Mutating a minibinder against a tRNA 2-thiouridine-synthesizing protein

The target was a tRNA 2-thiouridine-synthesizing protein from Pseudoalteromonas ulvae.

Target sequence: MTLHIISKTSQHVPLDKIKPIVSSNDTVLLIADACYDFARYQQINSQQLLLLAPDATARLSTDDLAQLNTITHSQWVELTLTHQQIISW

Starting binder sequence: SSAEALAQFLSTAGIRYRGRSAVKTFIHILISSSEEAFEEIIRLLSRRSGIGFPVLRKILREFREAQLEEIRRSQ

The two are predicted to dock like this:
Amino acid sequence: MTLHIISKTSQHVPLDKIKPIVSSNDTVLLIADACYDFARYQQINSQQLLLLAPDATARLSTDDLAQLNTITHSQWVELTLTHQQIISW
Amino acid sequence: SSAEALAQFLSTAGIRYRGRSAVKTFIHILISSSEEAFEEIIRLLSRRSGIGFPVLRKILREFREAQLEEIRRSQ
Repeated sequence: MTLHIISKTSQHVPLDKIKPIVSSNDTVLLIADACYDFARYQQINSQQLLLLAPDATARLSTDDLAQLNTITHSQWVELTLTHQQIISW
Repeated sequence: SSAEALAQFLSTAGIRYRGRSAVKTFIHILISSSEEAFEEIIRLLSRRSGIGFPVLRKILREFREAQLEEIRRSQ
């Protein structure tokens, strides 16, 4: 299981290269400005798509947030301990 | 380095980060978190390691403050 951390908007991320690398058992976490493009990153076939709560709340409308899964910093630490590999894009 | 020393210390207590990328990610989380988030991280790590909360808080706070000071100096 790999944790994929994406910090940039989709114009700076090679989504066509990321999709084949991400397994259905992997986790995708959006942080910082990547949160703006959550809809684009939902196309990735992963076990789950997560957003860091303070970054998402600072950038997204309440309506968008209602459909998304956010996590705390301590949950992010937990992910780094439970995944065998971490890739930052 | 201080980052490697911290990672080794945590490893002796059963908290193992697999590779340099995981260690760098953990450090980023520590320095970017609010004080409230930082306290929650210490609670999580204390539970996982069995290291007492006051001991772990002191170690992690000293490390975090050193990292933040290094960032301020580098501007």

All structures and binding effects described here were computed, not measured.

(1) The mutation p.Arg48Ile replaced an arginine in the binder's helix 3 that formed a salt bridge with target Glu78 and rested against Leu81. Predicted binding versus the starting design: about equivalent. Isoleucine lost the bridge and only grazed Leu81, suggesting that the charge pair was dispensable. The mutation was not kept.

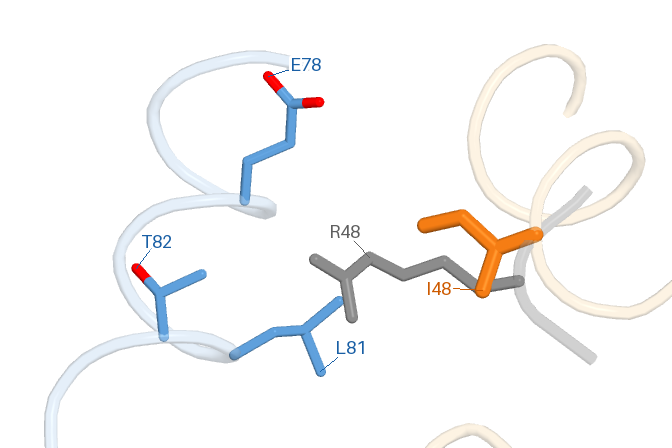
The p.Arg48Ile site, with the old side chain gray, the new one orange, and target Glu78, Leu81 and Thr82 blue. These views use one predicted model apiece and draw its polar contacts as dashes; the text follows the consensus of the predictions, so the two can differ.

(2) In a binder loop, p.Ser33Ala removed the hydroxyl from a serine lying against target His73. The binder bearing it was predicted to engage the target more tightly than the starting design did. Alanine kept the contact, and a small nonpolar group may have suited the histidine ring better. This became the best design so far.

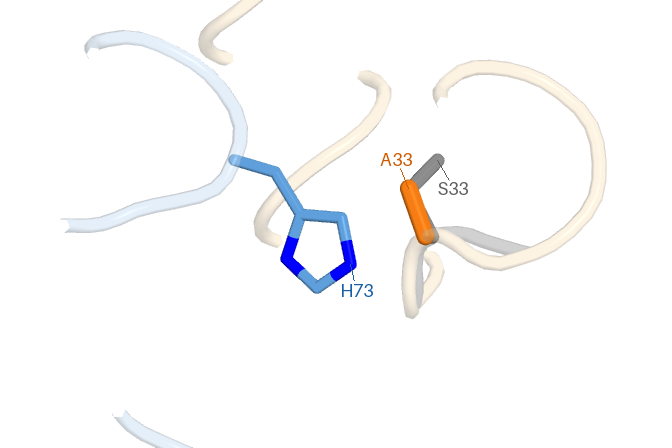
The p.Ser33Ala site beside target His73.

(3) This variant combined p.Ser21Gly and p.Ile29Val in helix 2 with p.Glu40Pro in helix 3. Ser21 had touched target Ile86, Ile29 had nestled against target His73, Trp76 and Val77, and Glu40 had shared a backbone hydrogen bond with target Ser74. With these mutations made, the binder was expected to grip more loosely than the best design so far. Valine retained its partners, but glycine and proline scarcely reached theirs. Both also tend to destabilize helices, though no single mutation could be blamed. All were dropped.

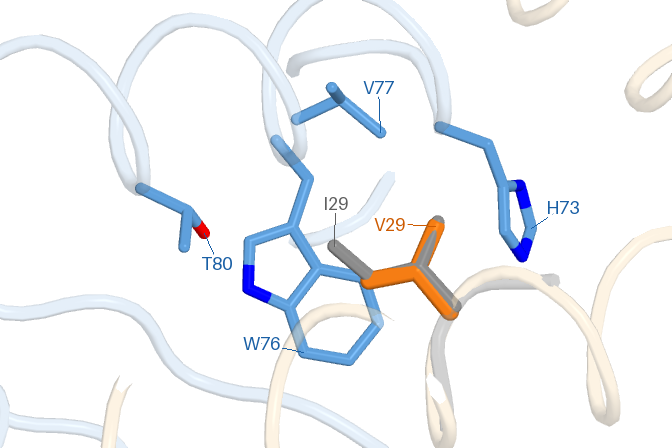
The p.Ile29Val site with target His73, Trp76, Val77 and Thr80.

(4) Next came p.Arg18Lys, p.Glu40Asp and p.Ile41Val. The binder's loop residue Arg18 had touched target Gln84, while in helix 3 Glu40 had bonded to target Ser74 and Ile41 had met target His73 and Val77. Compared with the best design so far, the trio was predicted to enhance affinity. Those contacts persisted, and target Ser74 gained a backbone hydrogen bond with binder Val41 and contact with binder Leu44. Shorter side chains perhaps let the helix settle closer. All three were carried forward.

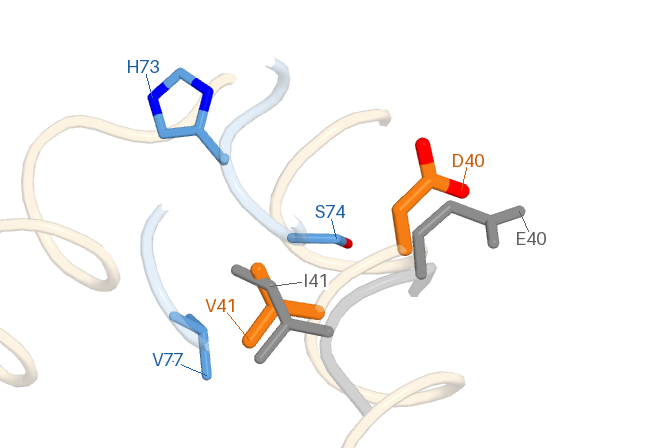
The p.Ile41Val and p.Glu40Asp sites with target His73, Ser74 and Val77.

(5) The mutations p.Tyr17Arg, p.Ile29Phe and p.Asp40Arg changed a loop tyrosine lying on target Thr80 and Leu81, the isoleucine against target His73, Trp76 and Val77, and the aspartate bonded to target Ser74. Modelled binding versus the best design so far: far weaker. No reliable bound arrangement emerged, and the variant was discarded. Phenylalanine may have crowded its site, but either arginine could also have contributed.

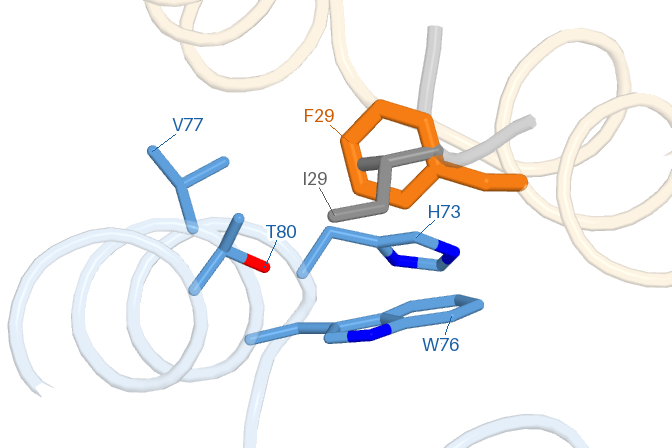
The p.Ile29Phe site with target His73, Trp76, Val77 and Thr80.

(6) The mutation p.Arg48Lys exchanged positive side chains where the binder's arginine now touched only target Leu81. The resulting binder was computed to engage about as tightly as the best design so far. Lysine kept that contact and formed a salt bridge with target Glu78, again suggesting that this bridge added little, perhaps because water competes for exposed charges. Arg48 stayed.

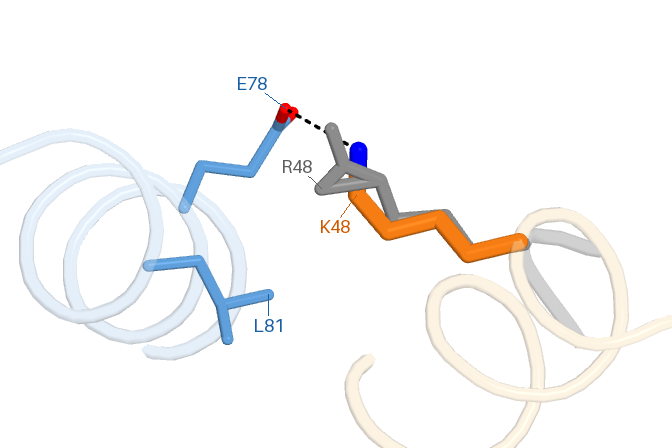
The p.Arg48Lys site with target Glu78 and Leu81.

(7) In helix 3, p.Ala37Ser added a hydroxyl to an alanine that touched target His73. Once mutated, the binder was expected to grip about as firmly as the best design so far. Serine held the same contact without gaining a hydrogen bond to the target, so its hydroxyl apparently offered nothing. Ala37 remained.

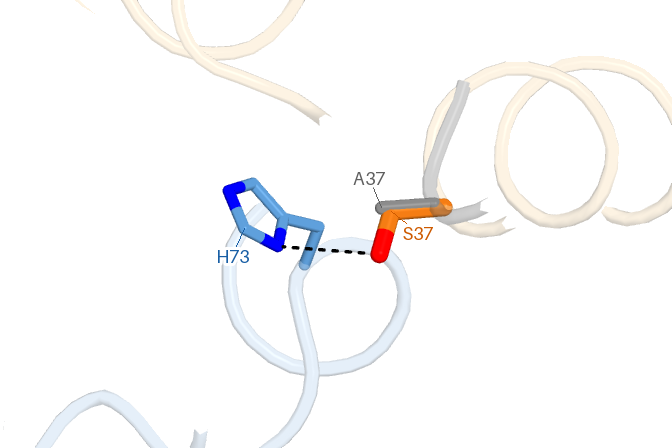
The p.Ala37Ser site beside target His73.

(8) The mutation p.Leu44Arg replaced a helix 3 leucine that lay across target Ser74, Val77 and Glu78. Relative to the best design so far, it was predicted to reduce affinity greatly. The binder could not be placed with confidence. Any attraction to Glu78 was probably outweighed by putting a charge against nonpolar Val77. Leucine was retained.

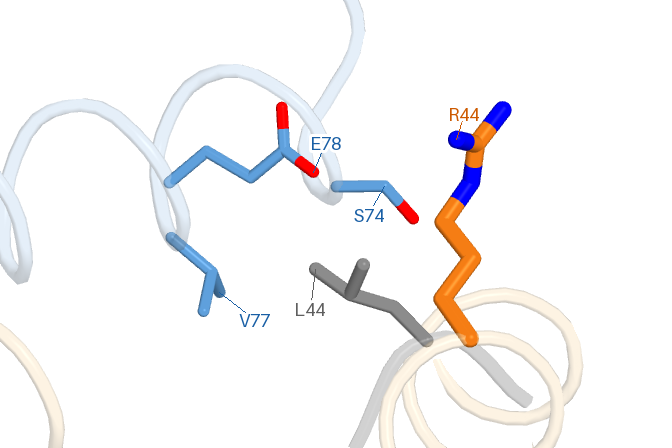
The p.Leu44Arg variant laid onto the earlier design's pose, with target Ser74, Val77 and Glu78.

(9) One position along, p.Leu45Ala shortened a leucine that only brushed target Val77. Predicted binding versus the best design so far: weaker. Alanine made no lasting target contact. Binder Tyr17 also lost target Thr80 and Leu81, while binder Lys18 reached Leu81 and the backbone of target His83. The leucine, which was kept, may therefore have supported the interface indirectly by positioning that loop.

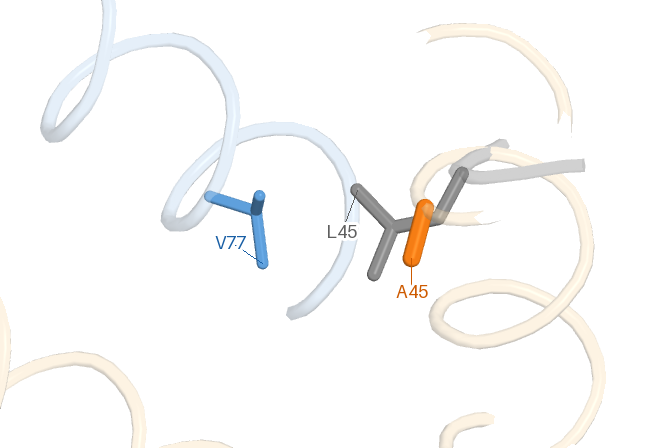
The p.Leu45Ala site with target Val77.

(10) This variant joined p.Ile29Val, p.Asp40Glu and p.Leu44Lys. On the target, the isoleucine had contacted His73, Trp76 and Val77, the aspartate Ser74, and the leucine Ser74, Val77 and Glu78. The binder bearing all three was predicted to engage far less tightly than the best design so far. It had no dependable placement and was set aside. Lysine was a plausible culprit, echoing arginine at position 44, but its effect was not isolated.

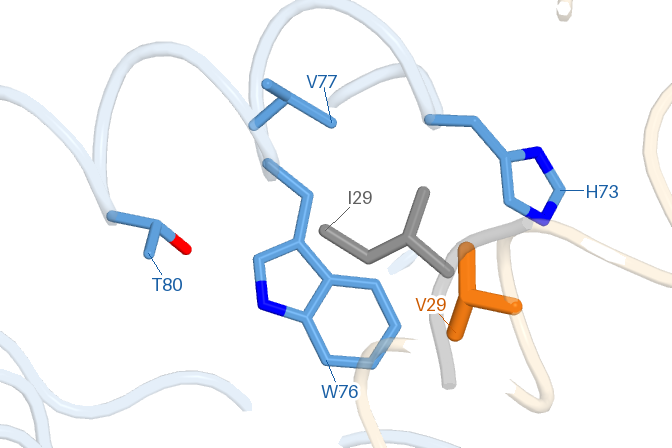
The p.Ile29Val site with target His73, Trp76, Val77 and Thr80.

(11) The reversion p.Lys18Arg replaced the loop lysine resting on target Gln84. With arginine restored, the binder was expected to grip about as tightly as the best design so far. Arginine merely skimmed target His83 and Gln84. The gain in variant 4 thus probably came from position 40, position 41 or both. Lys18 stayed.

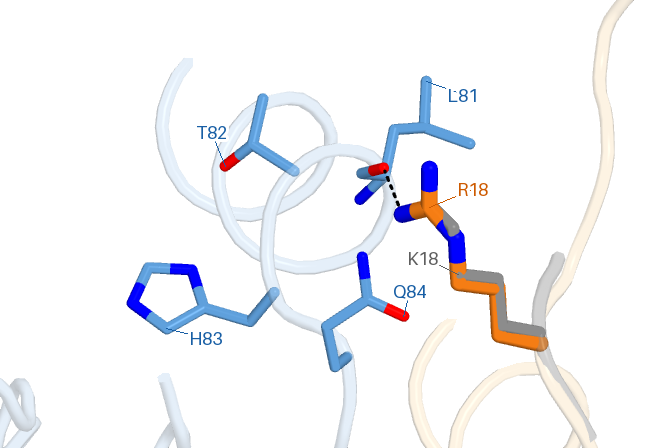
The p.Lys18Arg site with target Leu81, Thr82, His83 and Gln84.

(12) The mutation p.Val41Arg replaced the valine that sat against target His73 and Val77 and shared a backbone hydrogen bond with Ser74. Compared with the best design so far, it was predicted to cut affinity sharply. No trustworthy complex emerged. A site that had accepted isoleucine and valine likely could not accommodate a long, charged side chain. Valine was kept.

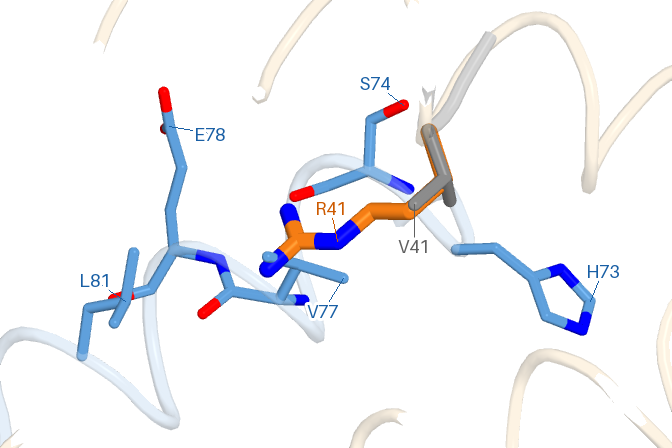
The p.Val41Arg variant laid onto the earlier design's pose, with target His73, Ser74, Val77, Glu78 and Leu81.

(13) With p.Leu44Phe, an aromatic ring replaced the leucine spanning target Ser74, Val77 and Glu78. Computed binding versus the best design so far: roughly equivalent. Phenylalanine covered the same residues, although binder Ile29 and Ala33 lost target His73, and binder Val41 lost its bond to Ser74. Position 44 seemed to tolerate extra bulk if it was nonpolar. The mutation was not adopted.

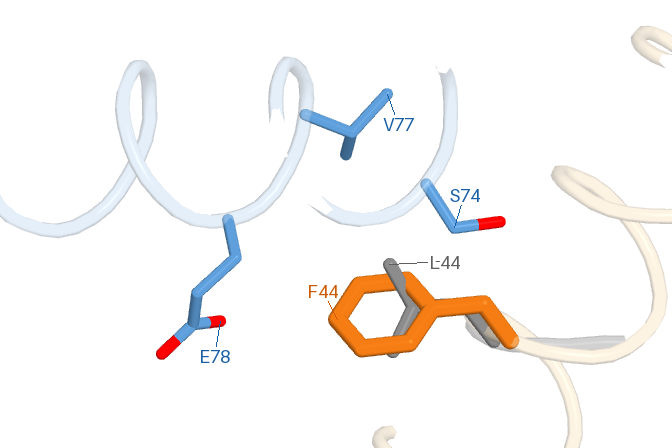
The p.Leu44Phe site with target Ser74, Val77 and Glu78.

(14) In helix 2, p.Ile29Lys put a charge where isoleucine met target His73, Trp76 and Val77. The binder bearing it was modelled as engaging far less tightly than the best design so far. Its bound position was uncertain, and it was rejected. Burying lysine's charge against this largely nonpolar patch was probably too costly.

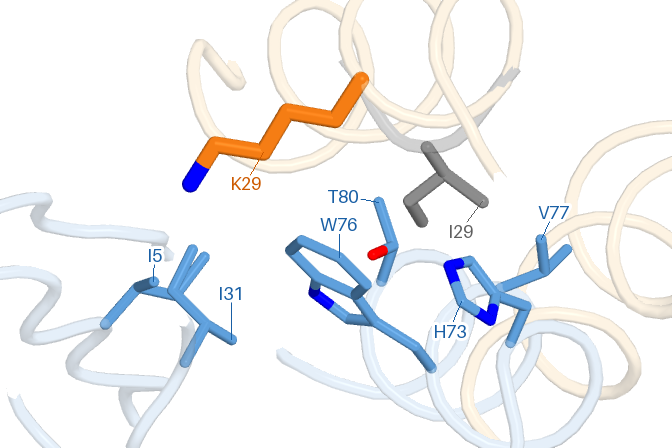
The p.Ile29Lys variant laid onto the earlier design's pose, with target Ile5, Ile31, His73, Trp76, Val77 and Thr80.

(15) The mutation p.Ile29Leu swapped the same isoleucine, still against target His73, Trp76 and Val77, for its isomer. Once it was made, the binder was expected to grip far more loosely than the best design so far. Leucine lost Val77 and the binder shifted, gaining contacts with target Ile31 and Ser88 while binder Tyr17 left target Leu81 and binder Thr25 left target Thr80. Since leucine branches farther from the backbone, shape seemed to matter as well as hydrophobicity. Isoleucine stayed.

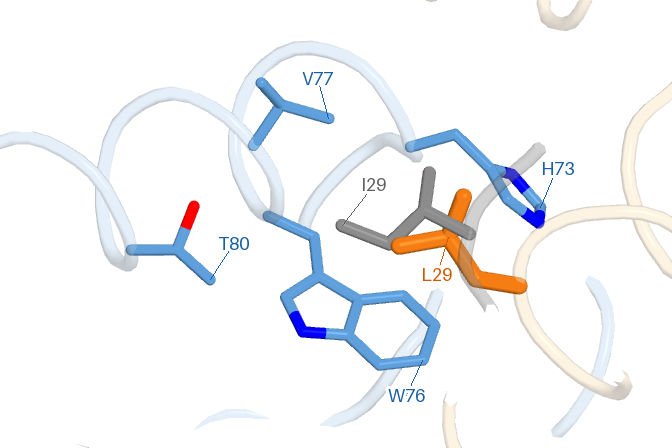
The p.Ile29Leu site with target His73, Trp76, Val77 and Thr80.

(16) In helix 4, p.Gln67Phe replaced a glutamine with no persistent target contact. Compared with the best design so far, it was predicted to enhance affinity, and it was kept. Phenylalanine also stayed clear of the target. Elsewhere, binder Tyr17 gained a hydrogen bond to target Thr80, binder Thr25 lost Thr80, and binder Ser21 traded packing against target Ile86 for a hydrogen bond to its backbone. The contacts did not explain how this distant mutation acted.

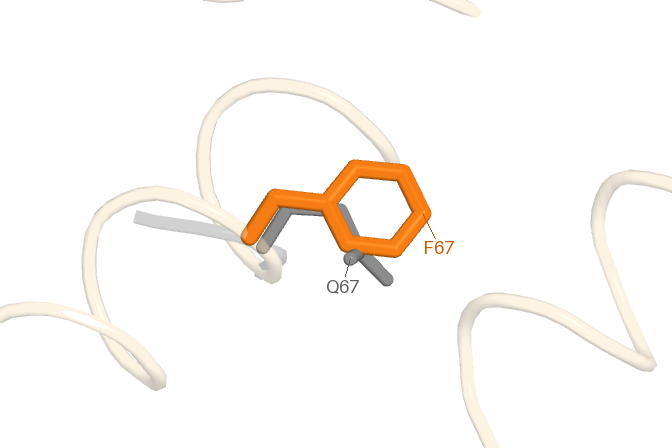
The p.Gln67Phe site, with no target residue close enough to be drawn.

Variant 16 was the best overall, carrying p.Arg18Lys, p.Ser33Ala, p.Glu40Asp, p.Ile41Val and p.Gln67Phe. Its interface was modelled with confidence, and its predicted binding was far stronger than the starting design's.

Final binder sequence: SSAEALAQFLSTAGIRYKGRSAVKTFIHILISASEEAFEDVIRLLSRRSGIGFPVLRKILREFREAFLEEIRRSQ

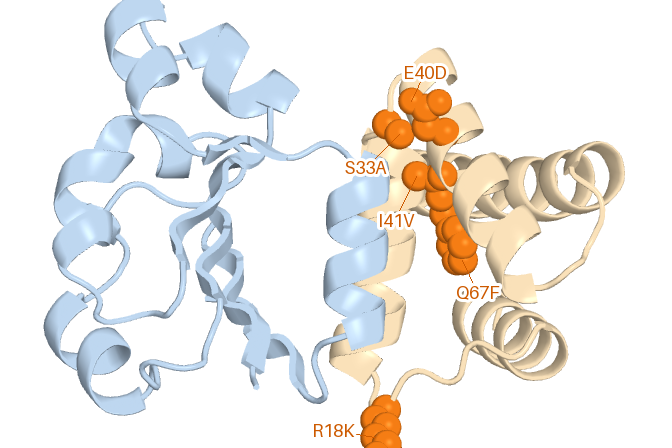
The whole final complex, with the target pale blue, the binder pale orange and side chains that differ from the start as orange spheres.

The predictions favored a nonpolar face on binder helices 2 and 3, fitted against target His73, Trp76 and Val77. Binder position 29 preferred isoleucine, position 41 suited a compact branched residue, and position 44 accepted leucine or phenylalanine. Binder Thr25, Phe26 and His28 completed this face but were never varied. Beside target His73, alanine was favored at binder position 33, and alanine or serine served at 37.

Around that core, the favored design had hydrogen bonds from binder Tyr17, Ser21 and Ser32 to target Thr80, Ile86 and His73, respectively, and from binder Asp40 and Val41 to target Ser74. Binder Leu45 and Phe67 appeared to help indirectly, while positions 18 and 48 tolerated the substitutions tried. The predictions argued against long, positively charged side chains at 29, 41 or 44, against altered branching at 29, against trimming Leu45 and, less certainly, against glycine or proline in the contacting helices.